Student: The target is D,D-heptose 1,7-bisphosphate phosphatase from the Alteromonas/Salinimonas group.

Target sequence: MKKALFLDRDGVINIDKGYVSRVSDFIFVEGIFKVIQRFCDKGMFPVIVTNQSGIGRGMYSEQEFAALSTWMQKQFQAHHLPTIPVYFCPHHPVEGKGQYKKLCNCRKPHAGMLLQAAADHNIDLTQSSLIGDSWRDIEAGENAGLKQLFYVSTNPLPATAIFNSNIKQVATVKEILSLPGCEV

Starting nanobody, numbered sequentially: QVQLQESGGGLVQAGGSLRLSCAASGRTSSGGVSGWFRQAPGKEREFVAAITWSGRRTYDADSVKGRFAISRDNAKNTVYLQMNSLKPEDTAVYYCAASVLGTRPGQAENYQYWGQGTQVTVSS

Predicted structure:
């Protein structure tokens, strides 16, 4: 079974400008390539899990999202990273249009994308990690039973949060490289 | 660039079998799913089957369930479609496709790389 590194896209891989759908708006977060490489060197399988309600809201299409994702893979290749599978949720229970308006199990903080990736790639979730910049990412990781959660935020942790997963908070993605056990 | 090349198409009698191959070259098409689609004359392109990058999960269209099996050989960077119990209705051009997306593998718009297609003709 594989150990995975689950990655949010917006705010972790690219700077979050809201509904980023075009190459011209996609700016990589400082340090993200080195972070992914470090975890790959430790034998972890990287997987992107991203809420993309902009699709359901009609702001961009699945085809446009797929094209952006292909471009992103070329950038990973240029930085000597493997192809990184992408799982996305296009739904929104209120603002979604047509087929995208629904209460689903894939939209974070639900764990559905993580569970699907685990089934598809034979991932041991209990030995896997997640990097996210939103509390919904952290909750999705806990709901999936992940071992290690990296919360990229300066927001205070919720006072009542009791998690089985280990949570490490950093202000920036590149600071993950300085954490004990991540420097190698 | 990823290039996909299908082979193994041809003429077969109803009830027969064929195996299609899809060889990938360049940057691998792995990372999400590999799939097969088909298009009969005068019809829309339709989903046939898909397989995940690891080869551990497969998806089949209802019209081929139980008759067709998708598989992959990672050492050869090749995806196969084993087609059994063929019917005249299976006559189509079969296209190999690849996507970096693991979500919604039956949706053709989610596939970025496509082969040229191979003709399968099933005679009665």
């Amino acid at each position: 079974m594989k150990k995975a590194l689950f990655l949010d896209r917006d705010g972790v891989i690219n700077i979050d400008k809201g509904y980023v759908s075009r190459v011209s708006d996609f700016i990589f977060v400082e340090g993200i390539f080195k972070v992914i490489q470090r975890f790959c060197d430790k034998g972890m399988f990287p997987v992107i899990v991203t809420n993309q309600s902009g699709i359901g809201r009609g702001m961009y299409s699945e085809q446009e999202f797929a094209a952006l994702s292909t471009w992103m893979q070329k950038q990973f290749q240029a930085h000597h990273l493997p192809t990184i599978p992408v799982y996305f949720c296009p739904h929104h229970p209120v603002e979604g249009k047509g087929q995208y308006k629904k209460l689903c199990n894939c939209r974070k903080p639900h764990a559905g994308m993580l569970l699907q990736a685990a089934a598809d790639h034979n991932i041991d979730l209990t030995q896997s990690s997640l990097i996210g910049d939103s509390w919904r990412d952290i909750e999705a990781g806990e709901n999936a039973g992940l071992k290690q959660l990296f919360y990229v935020s300066t927001n205070p942790l919720p006072a009542t949060a009791i998690f089985n997963s280990n949570i490490k908070q950093v202000a920036t993605v590149k600071e993950i490289l300085s954490l004990p056990g991540c420097e190698v | 660039q990823v290039q996909l090349q299908e082979s193994g198409g041809g003429l077969v009698q109803a009830g027969g079998s064929l195996r299609l191959s899809c060889a990938a070259s360049g940057r691998t098409s792995s990372g999400g799913v590999s799939g097969w689609f088909r298009q009969a004359p005068g019809k829309e392109r339709e989903f046939v089957a898909a397989i995940t990058w690891s080869g551990r999960r497969t998806y089949d269209a209802d019209s081929v369930k139980g008759r067709f099996a998708i598989s992959r050989d990672n050492a050869k960077n090749t995806v196969y479609l084993q087609m059994n119990s063929l019917k005249p209705e299976d006559t189509a051009v079969y296209y190999c496709a690849a996507s970096v997306l693991g979500t919604r593998p039956g949706q053709a718009e989610n596939y970025q790389y496509w082969g040229q297609g191979t003709q399968v003709t099933v005679s009665s």

Tutor: All structures and effects here come from computation, not from experiment.

Student: What does G31N in the nanobody's CDR1 do?

Tutor: Predicted binding is essentially unchanged. G31 only grazes the target's T83 and P85, and asparagine finds no lasting partner. The starting design remains the template, the design on which each step is built.

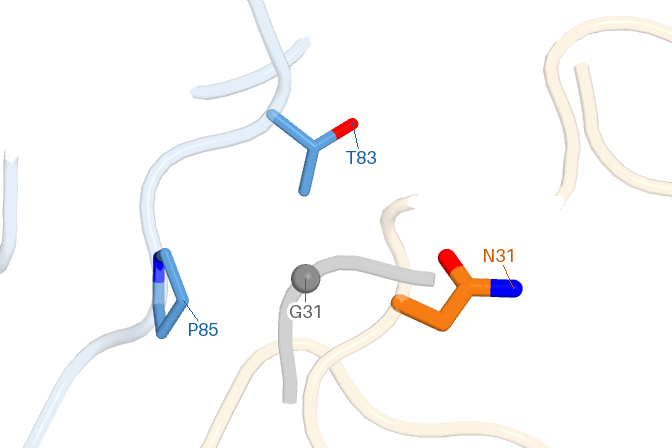
G31N near target T83 and P85, with the old side chain in gray, the new one in orange and target residues in blue. Dashes in these pictures mark polar contacts in a single prediction; the text counts only contacts that most of the models share.

Student: What about N110L, in CDR3?

Tutor: Predicted binding is much stronger. N110 forms a hydrogen bond with the target's E62, whereas leucine rests against both E62 and the target's F88. Covering that aromatic ring with a nonpolar side chain is probably worth more than the hydrogen bond, for which water competes. N110L enters the template.

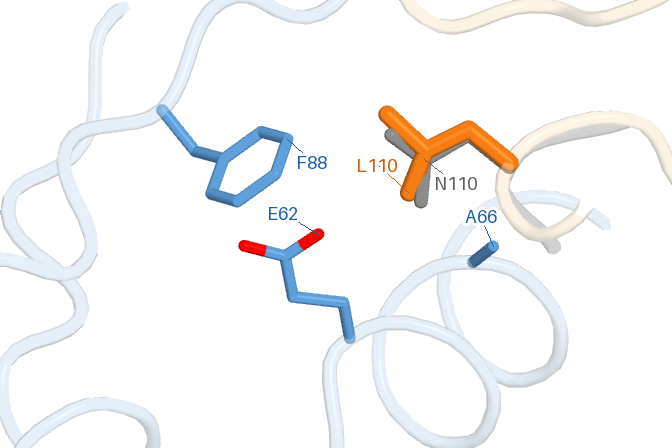
N110L with target E62, A66 and F88.

Student: And S54I, in CDR2?

Tutor: Computed binding goes down. Serine lightly touches the target's K2 and D120, while isoleucine presses against K2 and H121. A bulky hydrophobic group may suit this polar patch poorly, even though it makes fuller contact. The template keeps S54.

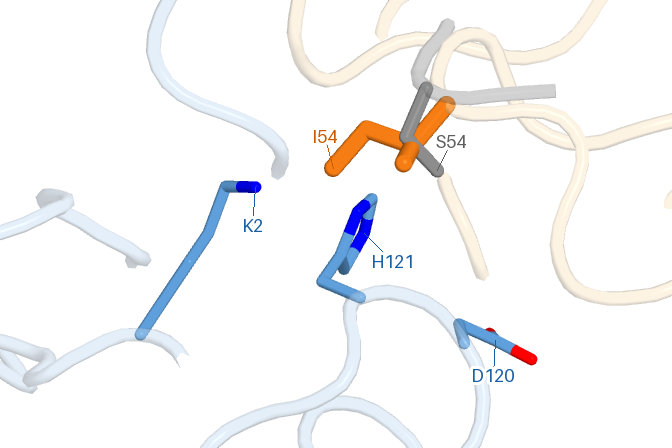
S54I with target K2, D120 and H121.

Student: How does S30N in CDR1 fare?

Tutor: It leaves predicted binding about where it is. Serine and asparagine both just brush the target's T83, so the amide seems to add nothing. S30 stays.

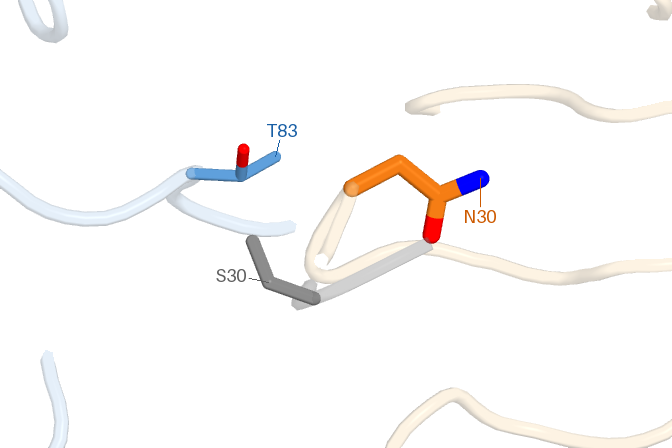
S30N beside target T83.

Student: Suppose R27G in CDR1 is combined with L101R and Y113G in CDR3.

Tutor: Predicted binding is greatly reduced, and the nanobody cannot be placed reliably, so the new contacts are unknown. In the template, R27 lies against the target's Q77 and hydrogen-bonds to its L81 backbone, L101 sits on target A66 and V86, and Y113 skims target T70. Putting a charge on the nonpolar patch could be costly, but so could removing R27's side chain. None of these substitutions is kept.

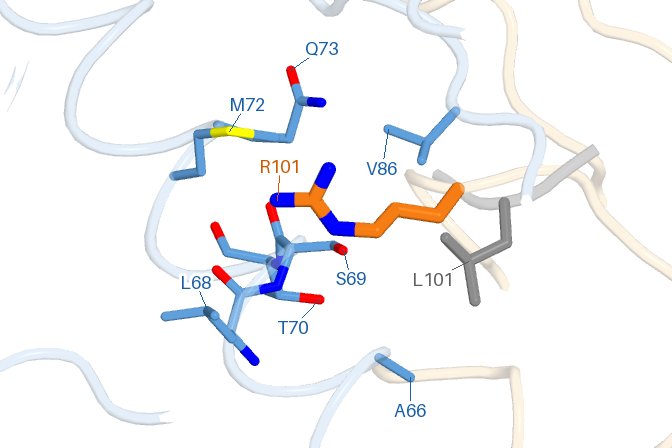
L101R overlaid on the template's pose, with target residues including A66, S69 and V86.

Student: What happens with W53R and S54T in CDR2, plus L110H?

Tutor: Computed binding falls sharply, with no trustworthy pose. In the template, W53 and S54 only graze the target's K2, and S54 its D120, while L110 covers target E62 and F88. The more polar histidine may replace leucine poorly, and arginine might repel K2, but the effects cannot be separated. The template stands.

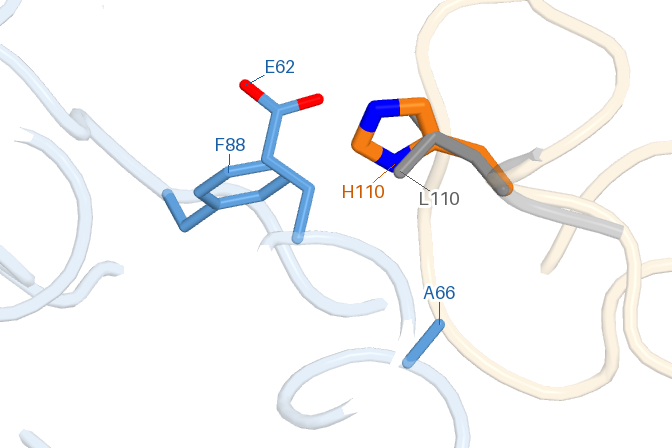
L110H overlaid on the template's pose, with target E62, A66 and F88.

Student: And T52S in CDR2, with V100I and L101F in CDR3?

Tutor: Predicted binding is improved. S52 touches the target's D120 as threonine does. I100 retains valine's contacts with target S69 and Q73 and its backbone hydrogen bond to V86, though not the contact with T83. Leucine at 101 meets target A66 and V86, and phenylalanine extends this to F65, S69 and F88.

The ring's fuller coverage of a largely hydrophobic surface is a plausible cause, though it is not tested alone. The nanobody's S54 also gains a backbone hydrogen bond to target D120, while its Y59 loses a hydrogen bond to that residue. All three substitutions are carried forward.

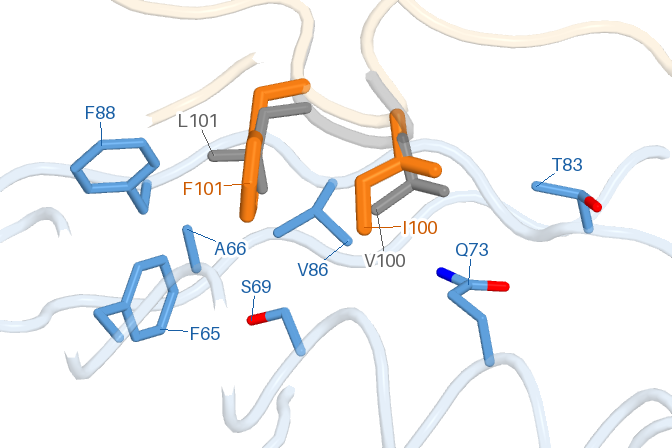
V100I and L101F with target F65, A66, S69, Q73, T83, V86 and F88.

Student: What does L110V do?

Tutor: Predicted binding is weaker. Valine still touches the target's F88 but loses leucine's contact with E62. Being nonpolar is apparently not enough, and the side chain needs the reach to span both. L110 stays.

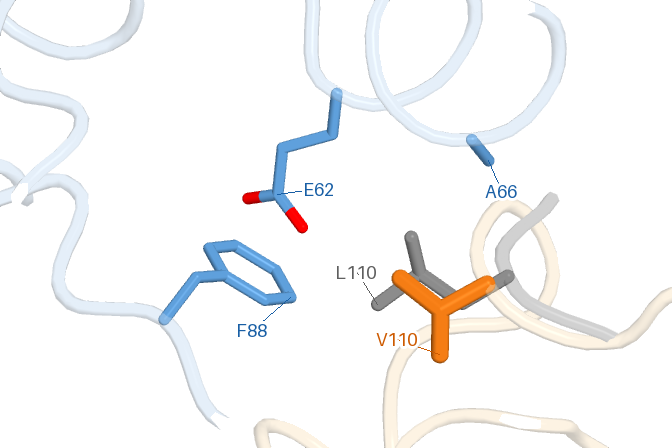
L110V with target E62, A66 and F88.

Student: How about S29D and G32P in CDR1, with Q107R in CDR3?

Tutor: Computed binding goes up. G32 has no stable partner, but proline settles against the target's P85, Y87 and H121, and may also stiffen the loop. Q107 hardly reaches the target's E62, whereas arginine forms a salt bridge with it. D29 gives up serine's faint touch on target T83 and has no consistent contact at this stage. Proline and arginine look the likelier contributors, but neither is isolated. All three join the template.

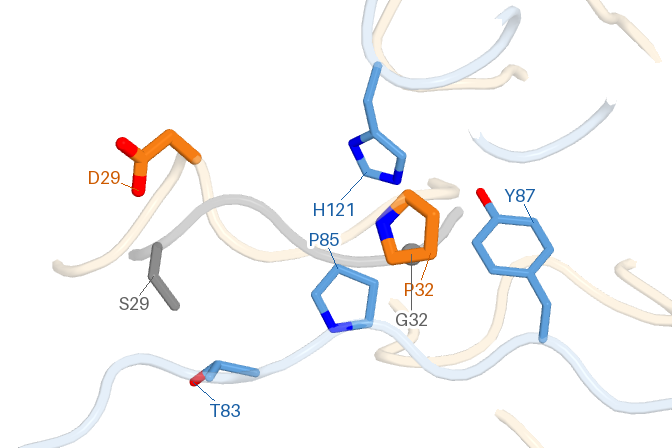
G32P and S29D with target T83, P85, Y87 and H121.

Student: What is the effect of G31I?

Tutor: Predicted binding is stronger. Glycine and isoleucine both make only glancing contact with the target's H121, so direct contacts do not explain it. The nanobody's neighboring S30 gains a hydrogen bond to the backbone of target T83, which suggests an effect on loop shape. Asparagine makes no difference here in the starting design, so the benefit may depend on isoleucine itself or on the altered loop. G31I is kept.

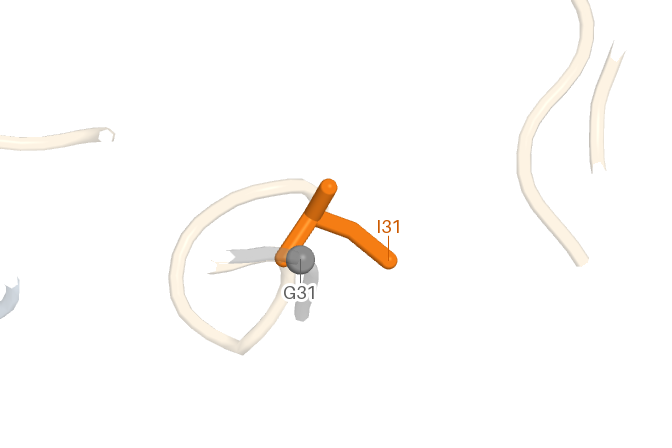
G31I, with no target residue close enough to be drawn.

Student: And P32R and S54Y, together with Q112Y in CDR3?

Tutor: Predicted binding is far weaker, and no dependable pose emerges. The step removes the proline lying on target P85, Y87 and H121. It also puts a large ring at 54, where serine now hydrogen-bonds to the backbone of target A119 and D120. Q112 has only slight contact with target A66 and T70. Crowding at 32 or 54 is a reasonable guess, and the template is retained.

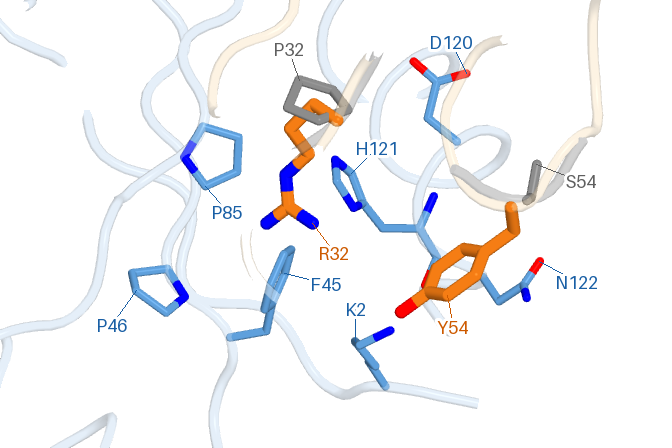
P32R and S54Y overlaid on the template's pose, with target residues including K2, P85, D120 and H121.

Student: What follows from S52R, L110Y and, also in CDR3, R104Q?

Tutor: Computed binding goes down a long way. R52 turns serine's simple contact with target D120 into a salt bridge and reaches Q116. Y110 keeps leucine's partners, adding target A66 and a hydrogen bond to E62. But Q104 holds nothing steadily, whereas R104 has a salt bridge to target E62, a hydrogen bond to Q99 and contact with F88.

The nanobody's P32 also leaves target P85 and Y87, and its S54 loses the backbone hydrogen bond to D120. These losses seem to outweigh the gains, though no single substitution can be blamed. None is adopted.

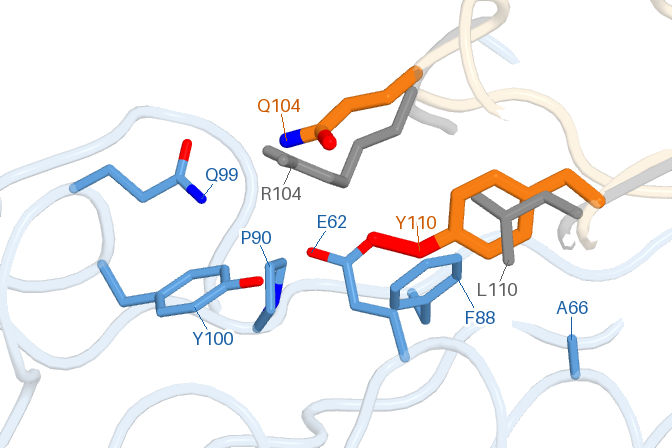
L110Y and R104Q with target residues including E62, A66, F88 and Q99.

Student: What about S54V with I100K and G102R, the latter two in CDR3?

Tutor: Predicted binding is heavily reduced, and the pose is too uncertain to read. In the template, I100 and G102 both form backbone hydrogen bonds with the target's V86, in a β-strand, and I100 also lies against target S69, Q73 and T83. Long, charged side chains might disrupt that close pairing, while valine removes the hydroxyl at 54. The template stays as it is.

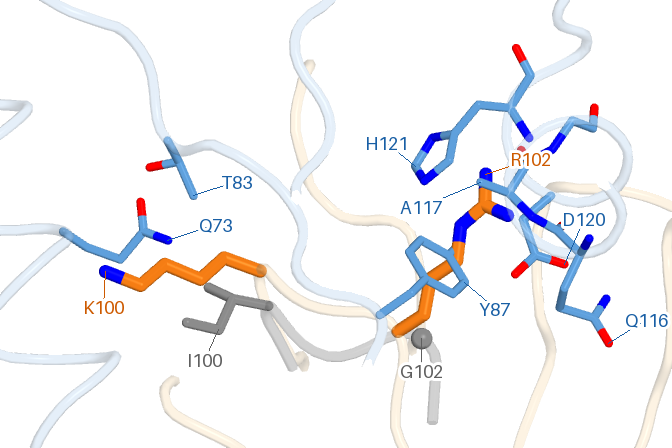
G102R and I100K overlaid on the template's pose, with target residues including Q73, T83, Y87 and D120.

Student: And R56Y in CDR2, with F101Y and G102S?

Tutor: Again predicted binding is much weaker, with no reliable placement. The template's R56 hydrogen-bonds to the target's N122 and A119 backbone, which tyrosine may be unable to match. F101Y brings a hydroxyl to the largely nonpolar patch around target F65 and V86, and G102S adds a side chain where the backbones meet. Any of these could matter, and none is kept.

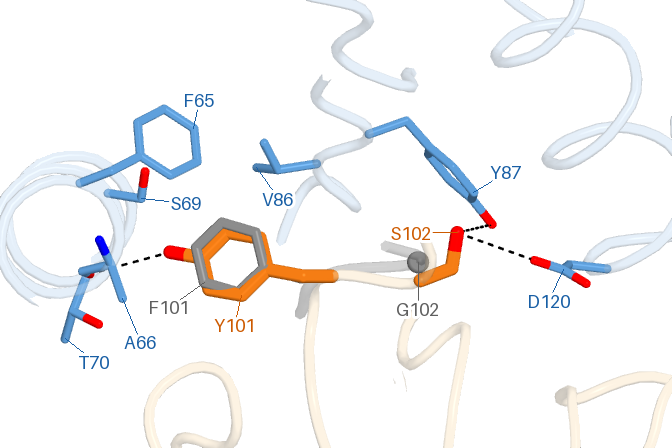
F101Y and G102S with target residues including F65, A66, V86 and Y87.

Student: What does G102Y do by itself?

Tutor: Computed binding drops steeply. Tyrosine reaches the target's Y87, Q116 and D120, but glycine's backbone hydrogen bond to V86 is gone. The nanobody's I100 also loses target S69, and its R104 loses target F88. The ring probably pushes CDR3 out of its seat. A need for glycine would also fit the arginine and serine variants, although those carry other substitutions. G102 stays.

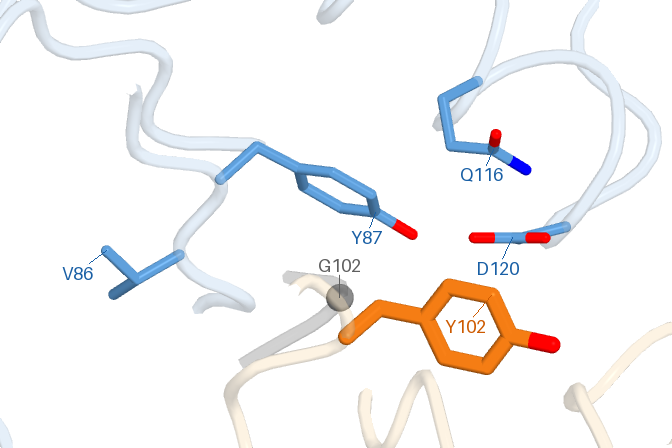
G102Y with target V86, Y87, Q116 and D120.

Student: Which design comes out best overall?

Tutor: The template carrying S29D, G31I, G32P, T52S, V100I, L101F, Q107R and N110L. Its predicted binding is much stronger than the starting design's, and its interface is modelled with confidence.

Final sequence: QVQLQESGGGLVQAGGSLRLSCAASGRTDSIPVSGWFRQAPGKEREFVAAISWSGRRTYDADSVKGRFAISRDNAKNTVYLQMNSLKPEDTAVYYCAASIFGTRPGRAELYQYWGQGTQVTVSS

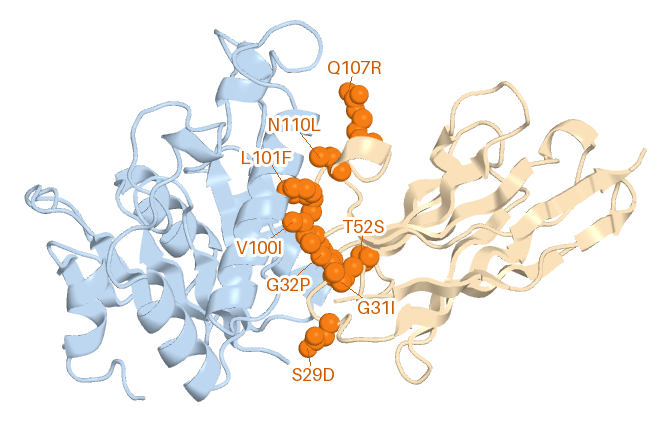
The final complex, with the target in pale blue, the nanobody in pale orange and side chains that differ from the start as orange spheres.

Student: So what does this target want from a binder?

Tutor: The predictions favor a CDR3 whose backbone pairs with target V86 through positions 100 and 102, with an aliphatic residue at 100 and glycine at 102. They favor leucine at 110, spanning target E62 and F88. Phenylalanine at 101 on the hydrophobic patch and arginines at 104 and 107 facing target E62 also fit, though that evidence comes from combined substitutions.

In CDR1, the favored loop has isoleucine at 31 and proline at 32, the latter against target P85, Y87 and H121. In CDR2, it has small serines at 52 and 54 beside target D120, with R56 bonding to target A119 and N122 and R57 forming a salt bridge to D120.

The predictions argue against bulk at 54 or 102, shortening 110 and, less certainly, charges at 100 or 101. Extra contacts are unlikely to pay when they displace the backbone hydrogen bonds that seat the loops.